# Designing a minibinder for a DDE Tnp4 domain

The target is a DDE Tnp4 domain-containing protein from Rathayibacter.

Target sequence: MVEAMLNVVVDDEQPDVDAALRGTTPSIDGTLLPCWSWADAPELYSGKRKTTGHNCQVLADLSGRLIHISDPIAGKHHDAHAFRETGLADTLNLSNTLADKGYQGTGIVTPIKKQPGQKHVLDHAKQHNRFVNTHRYVIERTLAHIKTWRIFHTDYRRPLHTFHDAFNAVRGLIFFIQKETDFA

Starting binder: SRALIEEFLREFGKAKSLEEEIAAAARFLRSQGYSPKETRIKARYIRRLLEKGGFTEDTLEIILEQFEKPPQ

Co-folded model of the target and the binder:
């Protein structure tokens, strides 16, 4: 109660996502911010990643420039579910956003799966899949850069109630540095 | 290293002004091997955090940890 009011959010360097998306074709992917396993926080365990942590949904443009990092979501959720929790569906033009197969069913543009009984995907699906995969691979560079920050790859060992302040500060720092580098 | 962060925190705790706090931050960043230009950018972010206030000691330590470079 009073403690929640004393935890000042320090992250206002991240641009408004609507403004940052203008004129872009974004890609989206998830990353896990690992933490120590806590008995009273089982929702943080990720079966996909086989470790505990928080999922963040990351947006990048076609050049690999970072657009947005979502708020953290409990690590048990797979990427499509975590995406829905972000509320980004109300902001993104889903038919103009690229992602891997893990986002199928969201309305985001993903690779087309082979239908049951087919030996091969159709030629237009091959061309589509080539486009999607060629252009969305740049987000892997964006994620690799983000993961050089310790909070994104080193187990968070501090009390969990401190995590959101720490996350907000580091997210703000990432965007502050990007903005200052543009200016230079 | 942790020793350099603790030294920064001691200097920070003795500072009597925002300018002294920023100077302590700049010394820490230079101790990590950042160039003068890199130091100025990062110190400006620390200045913005300090101007807003209300963050915890844990938040400041986590930010300093993000700036630590691996040992040579």
């Amino acid at each position: 109660m009073v403690e929640a009011m004393l935890n000042v959010v320090v992250d206002d360097e991240q641009p408004d996502v609507d403004a940052a998306l203008r004129g872009t074709t974004p890609s989206i992917d998830g990353t896990l911010l690992p933490c120590w396993s806590w008995a009273d926080a089982p929702e943080l365990y990720s079966g996909k990643r086989k470790t505990t942590g928080h999922n963040c949904q990351v947006l990048a443009d076609l050049s690999g420039r970072l657009i947005h990092i979502s708020d953290p979501i409990a690590g048990k959720h797979h990427d499509a579910h975590a995406f829905r929790e972000t509320g980004l569906a109300d902001t993104l033009n889903l038919s103009n956003t690229l992602a891997d197969k893990g986002y199928q069913g969201t309305g985001i543009v993903t690779p087309i799966k082979k239908q049951p009984g087919q030996k091969h995907v159709l030629d237009h699906a091959k061309q589509h899949n080539r486009f999607v995969n060629t252009h969305r691979y740049v987000i892997e560079r964006t994620l690799a850069h983000i993961k050089t920050w310790r909070i994104f790859h080193t187990d968070y060992r501090r009390p969990l109630h401190t995590f959101h302040d720490a996350f907000n500060a580091v997210r703000g720092l990432i965007f502050f540095i990007q903005k200052e580098t543009d200016f230079a | 290293s942790r020793a350099l962060i603790e030294e920064f925190l001691r200097e920070f705790g003795k500072a009597k002004s925002l300018e002294e706090e920023i100077a302590a931050a700049a010394r820490f960043l230079r101790s990590q091997g950042y160039s003068p230009k890199e130091t100025r950018i990062k110190a400006r972010y620390i200045r913005r955090l300090l101007e807003k206030g209300g963050f915890t000691e844990d938040t400041l330590e986590i930010i300093l940890e993000q700036f630590e470079k691996p040992p040579q």

All structures and effects here are computed, not measured, with each outcome resting on how a predicted interface scores.

## Design 1

What happens when the starting binder takes p.Tyr45Arg and p.Glu68Arg?

Result: Computed binding goes down sharply, and the binder cannot be placed reliably. Tyr45, in helix 3, had lain against target Ala169, Gly172, Leu173 and Phe176 and hydrogen-bonded to the backbone there. Loop residue Glu68 had paired with target Arg150. Either lost aromatic packing or charge repulsion could be responsible.

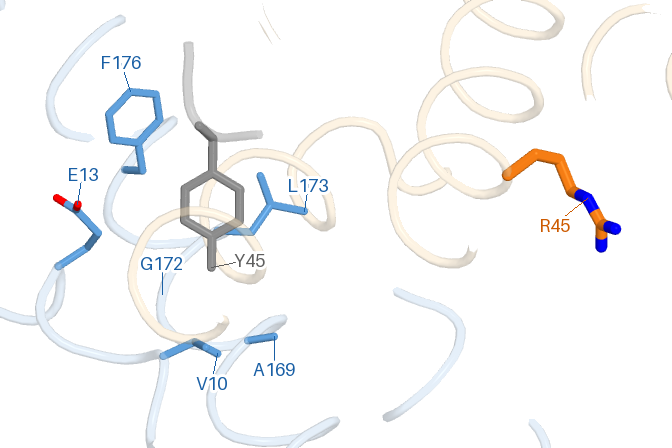
The p.Tyr45Arg swap overlaid on the earlier pose, with the old side chain gray, the new one orange, and target residues, including Ala169, Leu173 and Phe176, blue. Only one of the repeated predictions is pictured each time, with dashes for its possible hydrogen bonds; some don't hold up in repeat predictions, and the text doesn't count them.

## Design 2

How does p.Arg44Pro in helix 3 compare with the start?

Result: It scores about the same and is not kept. Proline gives up arginine's packing on target Phe176 and salt bridge to target Glu180. The binder shifts, losing other salt bridges but bringing its Lys42 against target Leu173 and Ile177, which may compensate.

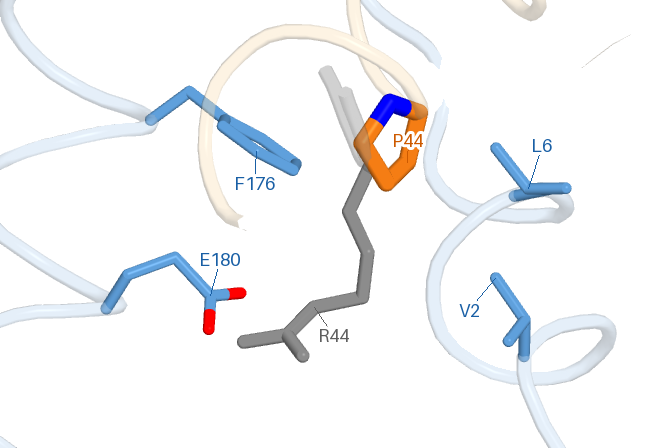
The p.Arg44Pro swap beside target Phe176 and Glu180.

## Design 3

What does p.Glu61Leu do in helix 4?

Result: Predicted affinity holds level, so the start remains the best design so far. Glutamate's salt bridge to target Arg158 gives way to a glancing leucine contact. The bridge may be dispensable because binder Asp58 and Glu65 also pair with that arginine.

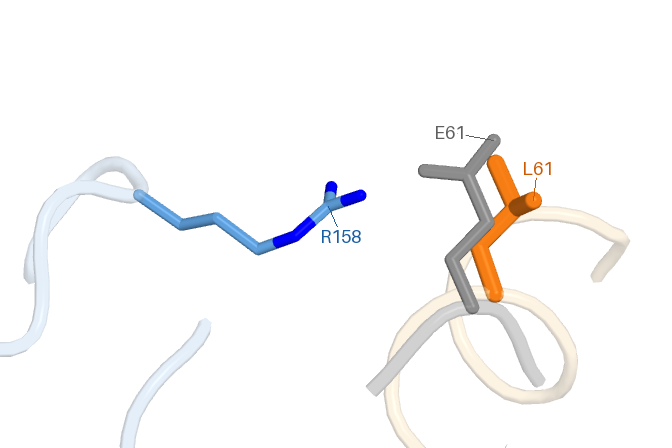
The p.Glu61Leu swap beside target Arg158.

## Design 4

How does the binder fare with p.Thr59Val and p.Lys69Arg?

Result: There is a predicted gain, and both swaps are carried forward. In helix 4, Val59 rests against target Asp165, whereas threonine had no stable contact, and binder Ile63 now also reaches target Val170 and Leu173. Loop position 69 has no lasting contact either way. Closer helix packing is a plausible cause, though neither swap is tested alone.

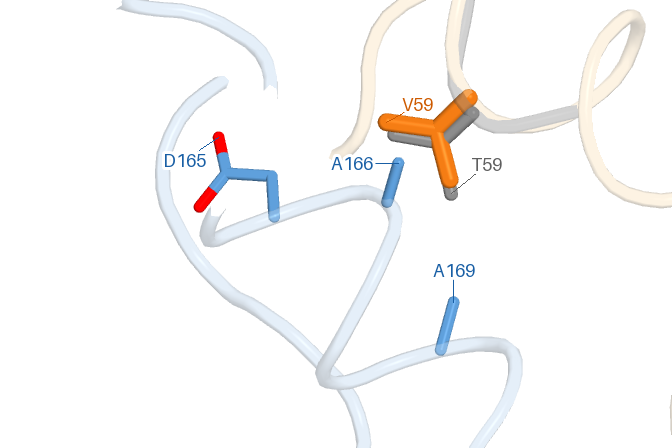
The p.Thr59Val swap with target Asp165, Ala166 and Ala169.

## Design 5

What follows from adding p.Arg44Tyr and p.Glu61Asp?

Result: The design scores far below the best design so far and has no dependable pose. Tyrosine cannot reproduce Arg44's salt bridge to target Glu180, and aspartate shortens the side chain that reached target Arg158. Both positions tolerated other single swaps, so the old contacts do not readily explain a loss this large.

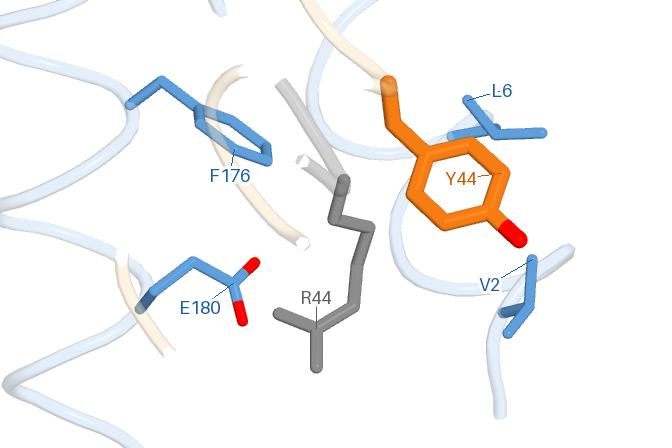
The p.Arg44Tyr swap with target Phe176 and Glu180.

## Design 6

What is the effect of p.Ile41Trp with p.Gln66Lys?

Result: Predicted affinity decreases steeply, leaving the binder's placement uncertain. Ile41, in helix 3, had touched target Phe176 and Glu180. Gln66, in helix 4, had nestled against target Trp149, Arg150 and Val170, hydrogen-bonding to the backbone of Arg150 and Ile151. Tryptophan may be too bulky, or lysine a poor substitute for the amide, or both.

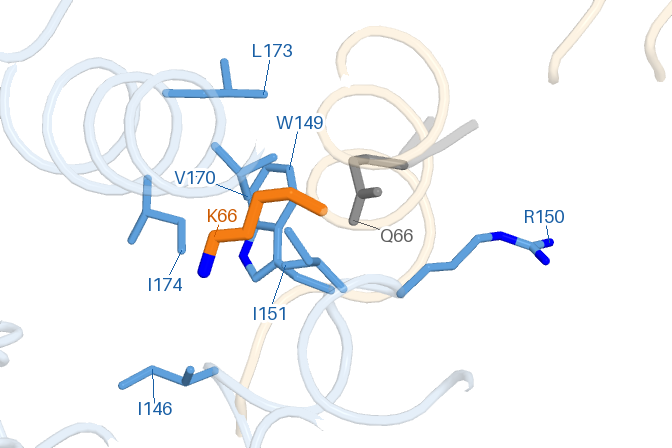
The p.Gln66Lys swap overlaid on the earlier pose, with target Trp149, Arg150, Ile151 and Val170.

## Design 7

What comes of p.Ile62Val in helix 4?

Result: Computed binding goes up greatly, making this the best design so far. Valine, one carbon smaller, still meets target Arg158 and Ala166 but no longer Tyr156. It may let the helix sit more comfortably. The contacts alone do not explain the gain, since binder Ile63 also leaves target Leu173 and binder Arg48 approaches the like-charged target Lys179.

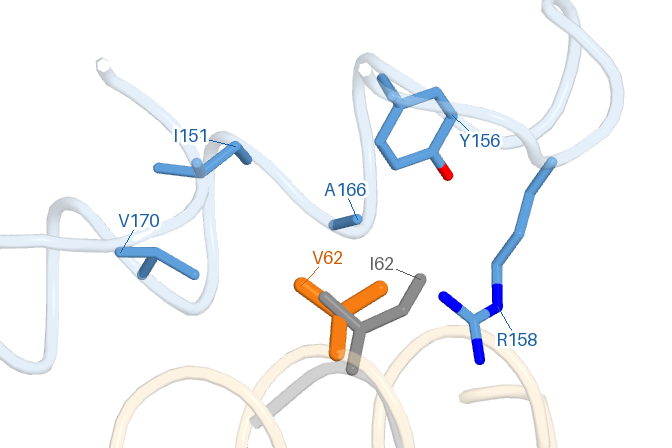
The p.Ile62Val swap among target Tyr156, Arg158 and Ala166.

## Design 8

How does helix 4 respond to p.Phe67Leu?

Result: The design is inferior by the score, so Phe67 stays. Both side chains touch target Leu173, and binder Lys42 gains contact with target Ile177. The broad aromatic ring probably covers this hydrophobic surface better than leucine does.

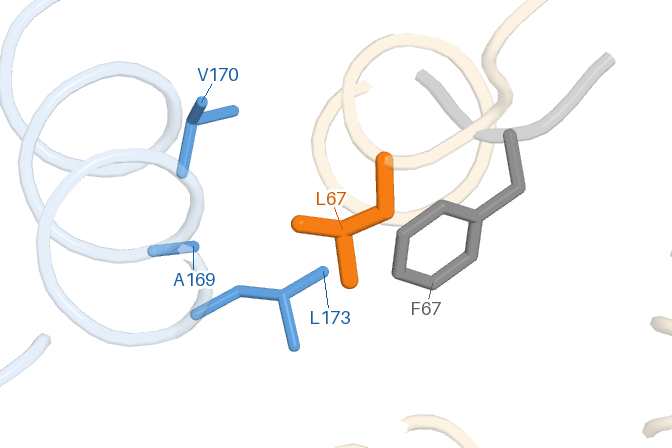
The p.Phe67Leu swap near target Ala169, Val170 and Leu173, with the old binder overlaid on the new pose.

## Design 9

Where do p.Ile41Val and p.Glu68Lys leave the binder?

Result: They bring a predicted loss and are dropped. Val41 retains contact with target Phe176 and Glu180. Lys68 touches target Arg150 and hydrogen-bonds to it through its own backbone, but the salt bridge is gone. Charge reversal is a likely cause, although the smaller residue at 41 may contribute.

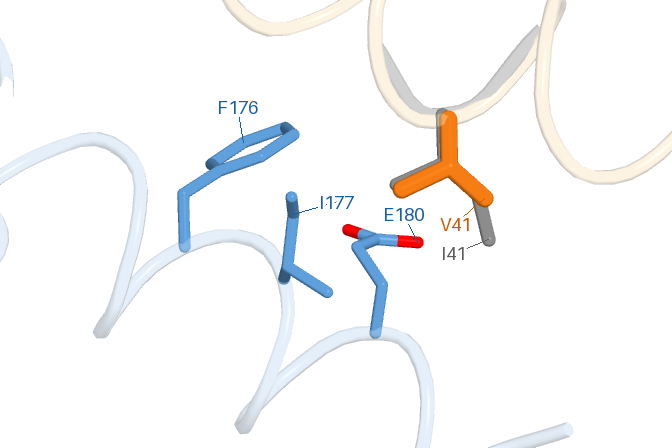
The p.Ile41Val swap beside target Phe176, Ile177 and Glu180.

## Design 10

What happens with p.Lys52Asn and p.Gln66Met?

Result: Computed binding goes down, and neither swap is kept. Position 52, in helix 3, only grazes the target before and after. Met66 lies against target Arg150, Ile151 and Tyr156 but lacks glutamine's hydrogen bonds, while binder Asp58 and Glu61 lose their salt bridges to target Arg158. These missing polar contacts may explain the pair's result.

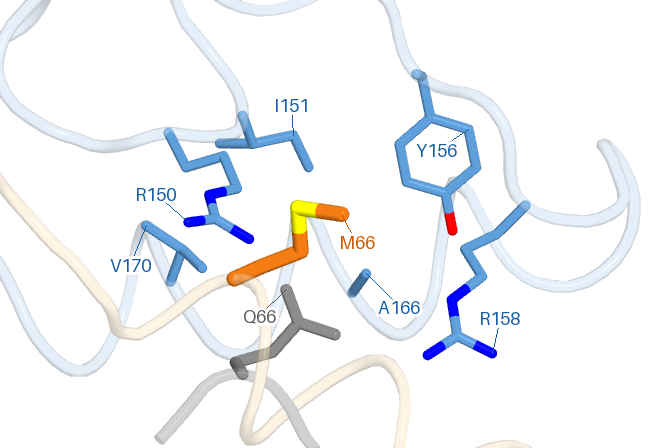
The p.Gln66Met swap near target Arg150, Ile151 and Tyr156, with the old binder overlaid on the new pose.

## Design 11

What does p.Ile63Leu do in helix 4?

Result: Predicted affinity is essentially unchanged, and Ile63 stays. Both isomers contact target Ala169 and Val170, suggesting that this hydrophobic spot accepts either branching pattern.

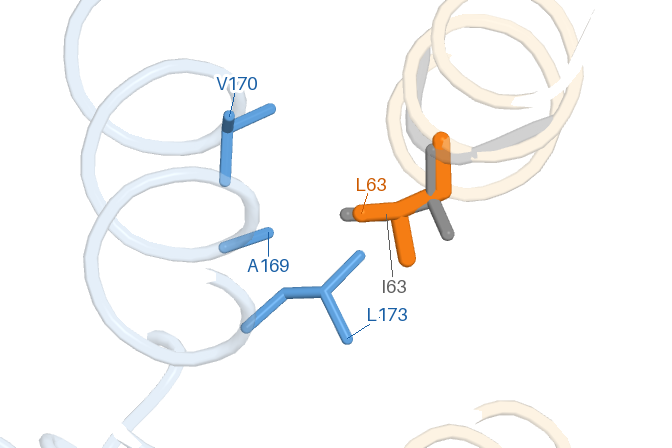
The p.Ile63Leu swap with target Ala169, Val170 and Leu173.

## Design 12

What is the effect of p.Phe55Leu in a binder loop?

Result: Predicted affinity increases, and the swap is carried forward. Neither residue touches the target consistently, so the effect is probably indirect. Binder Lys42 gains target Ile177 and binder Val59 gains target Ala166, while binder Ile63 loses target Val170. The smaller side chain may let the helices settle differently.

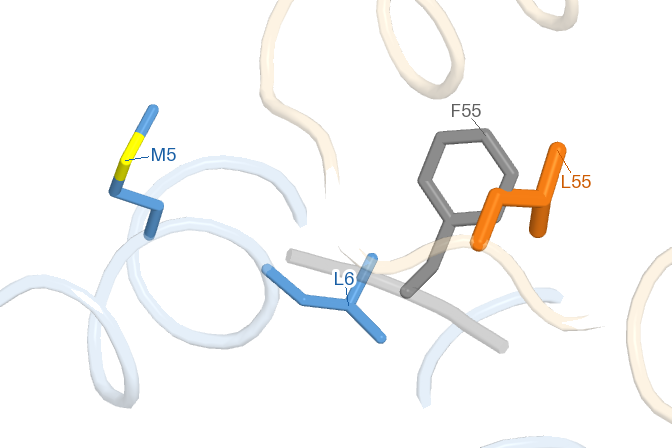
The p.Phe55Leu swap with target Met5 and Leu6.

## Design 13

How does p.Asp58Glu in helix 4 fare?

Result: It scores level with the best design so far and is not adopted. Aspartate only brushes target Arg158 and Thr162. The longer glutamate rests against that threonine, apparently to little benefit.

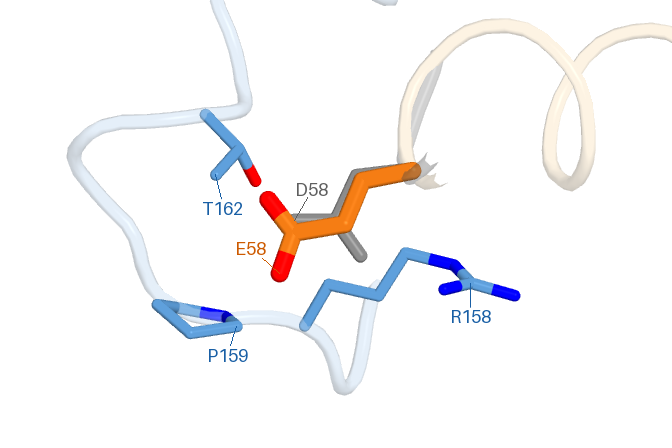
The p.Asp58Glu swap near target Arg158, Pro159 and Thr162.

## Design 14

What follows from p.Val62Ala?

Result: The design scores below the best design so far, so Val62 stays. Alanine still touches target Arg158, but both it and binder Val59 lose target Ala166. Despite a new hydrogen bond from binder Asp58 to target His161, the trimming seems to go too far. Valine appears to fit between too much bulk and too little.

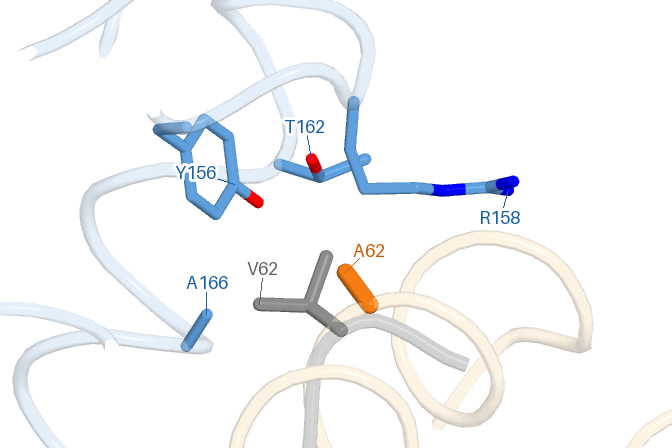
The p.Val62Ala swap near target Arg158 and Ala166, with the old binder overlaid on the new pose.

## Design 15

What comes of p.Gln66Tyr?

Result: The predicted loss is large, and the swap is dropped. Tyrosine trades target Trp149 and Val170 for Tyr156, and hydrogen-bonds to the target backbone at Arg157 instead of Arg150 and Ile151. The binder shifts, suggesting that the ring cannot occupy glutamine's niche.

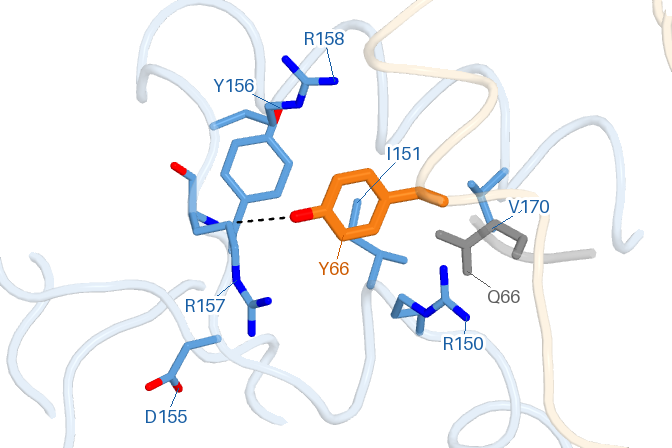
The p.Gln66Tyr swap among target Arg150, Ile151, Tyr156 and Arg157.

## Design 16

How does the binder respond to p.Arg44Lys?

Result: Computed binding stays about the same, and Arg44 is retained. Lysine, also long and positive, preserves both the packing against target Phe176 and the salt bridge to target Glu180.

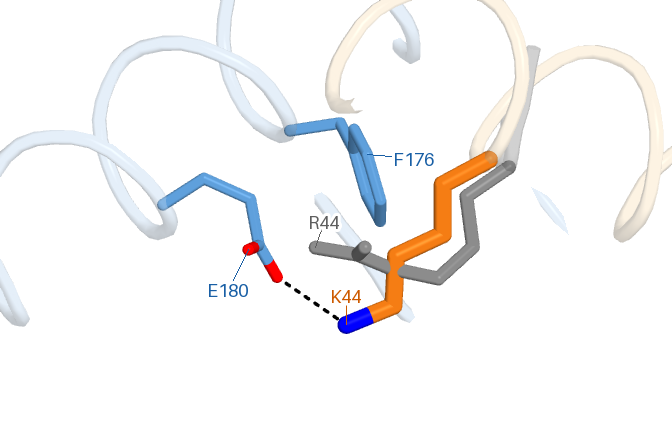
The p.Arg44Lys swap beside target Phe176 and Glu180.

## Design 17

What happens with p.Gln66Val?

Result: The design is far inferior by the score, so Gln66 stays. In a shifted pose, valine touches target Ile151, Tyr156, Ala166 and Val170, but its side chain cannot hydrogen-bond to the target backbone. Hydrophobic contact appears unable to replace the amide.

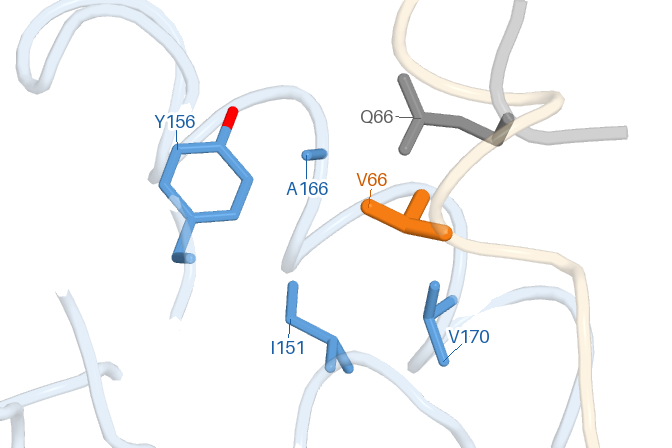
The p.Gln66Val swap near target Ile151, Tyr156, Ala166 and Val170, with the old binder overlaid on the new pose.

## What the predictions favor

The best design overall carries p.Phe55Leu, p.Thr59Val, p.Ile62Val and p.Lys69Arg. It scores far above the start, and its interface is predicted with confidence.

Final binder: SRALIEEFLREFGKAKSLEEEIAAAARFLRSQGYSPKETRIKARYIRRLLEKGGLTEDVLEVILEQFERPPQ

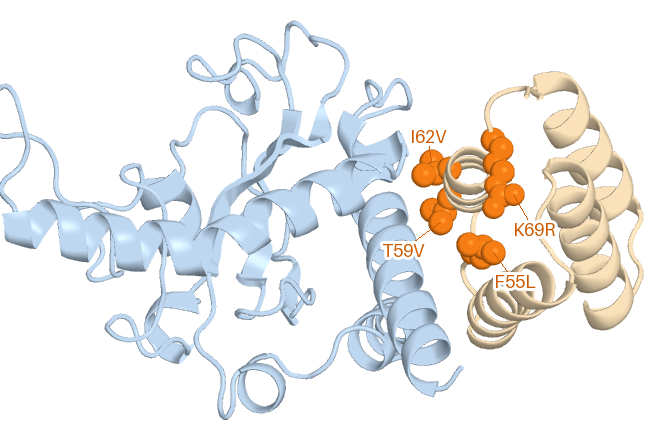
The final complex, with the target pale blue, the binder pale orange and side chains that differ from the start as orange spheres.

The predictions favor a binder whose helices 3 and 4 cover the target helix from Asp165 to Glu180 and reach the neighboring Trp149 to Arg158 stretch. In binder helix 4, they prefer glutamine at 66 for its hydrogen bonds to the target backbone, valine over isoleucine or alanine at 62, and phenylalanine over leucine at 67. Position 63 accepts isoleucine or leucine. Leu55 seems to help indirectly, while Val59 and Arg69 are supported only as a pair.

In helix 3, Ile41 and Tyr45 pack around target Phe176, and binder Glu68 pairs with target Arg150. All three look worth keeping, although each was changed only in a double swap. Binder positions 44, 58 and 61 tolerate the single swaps tried. The changes to avoid most are replacing Gln66, combining Tyr44 with Asp61, and placing arginine at both 45 and 68.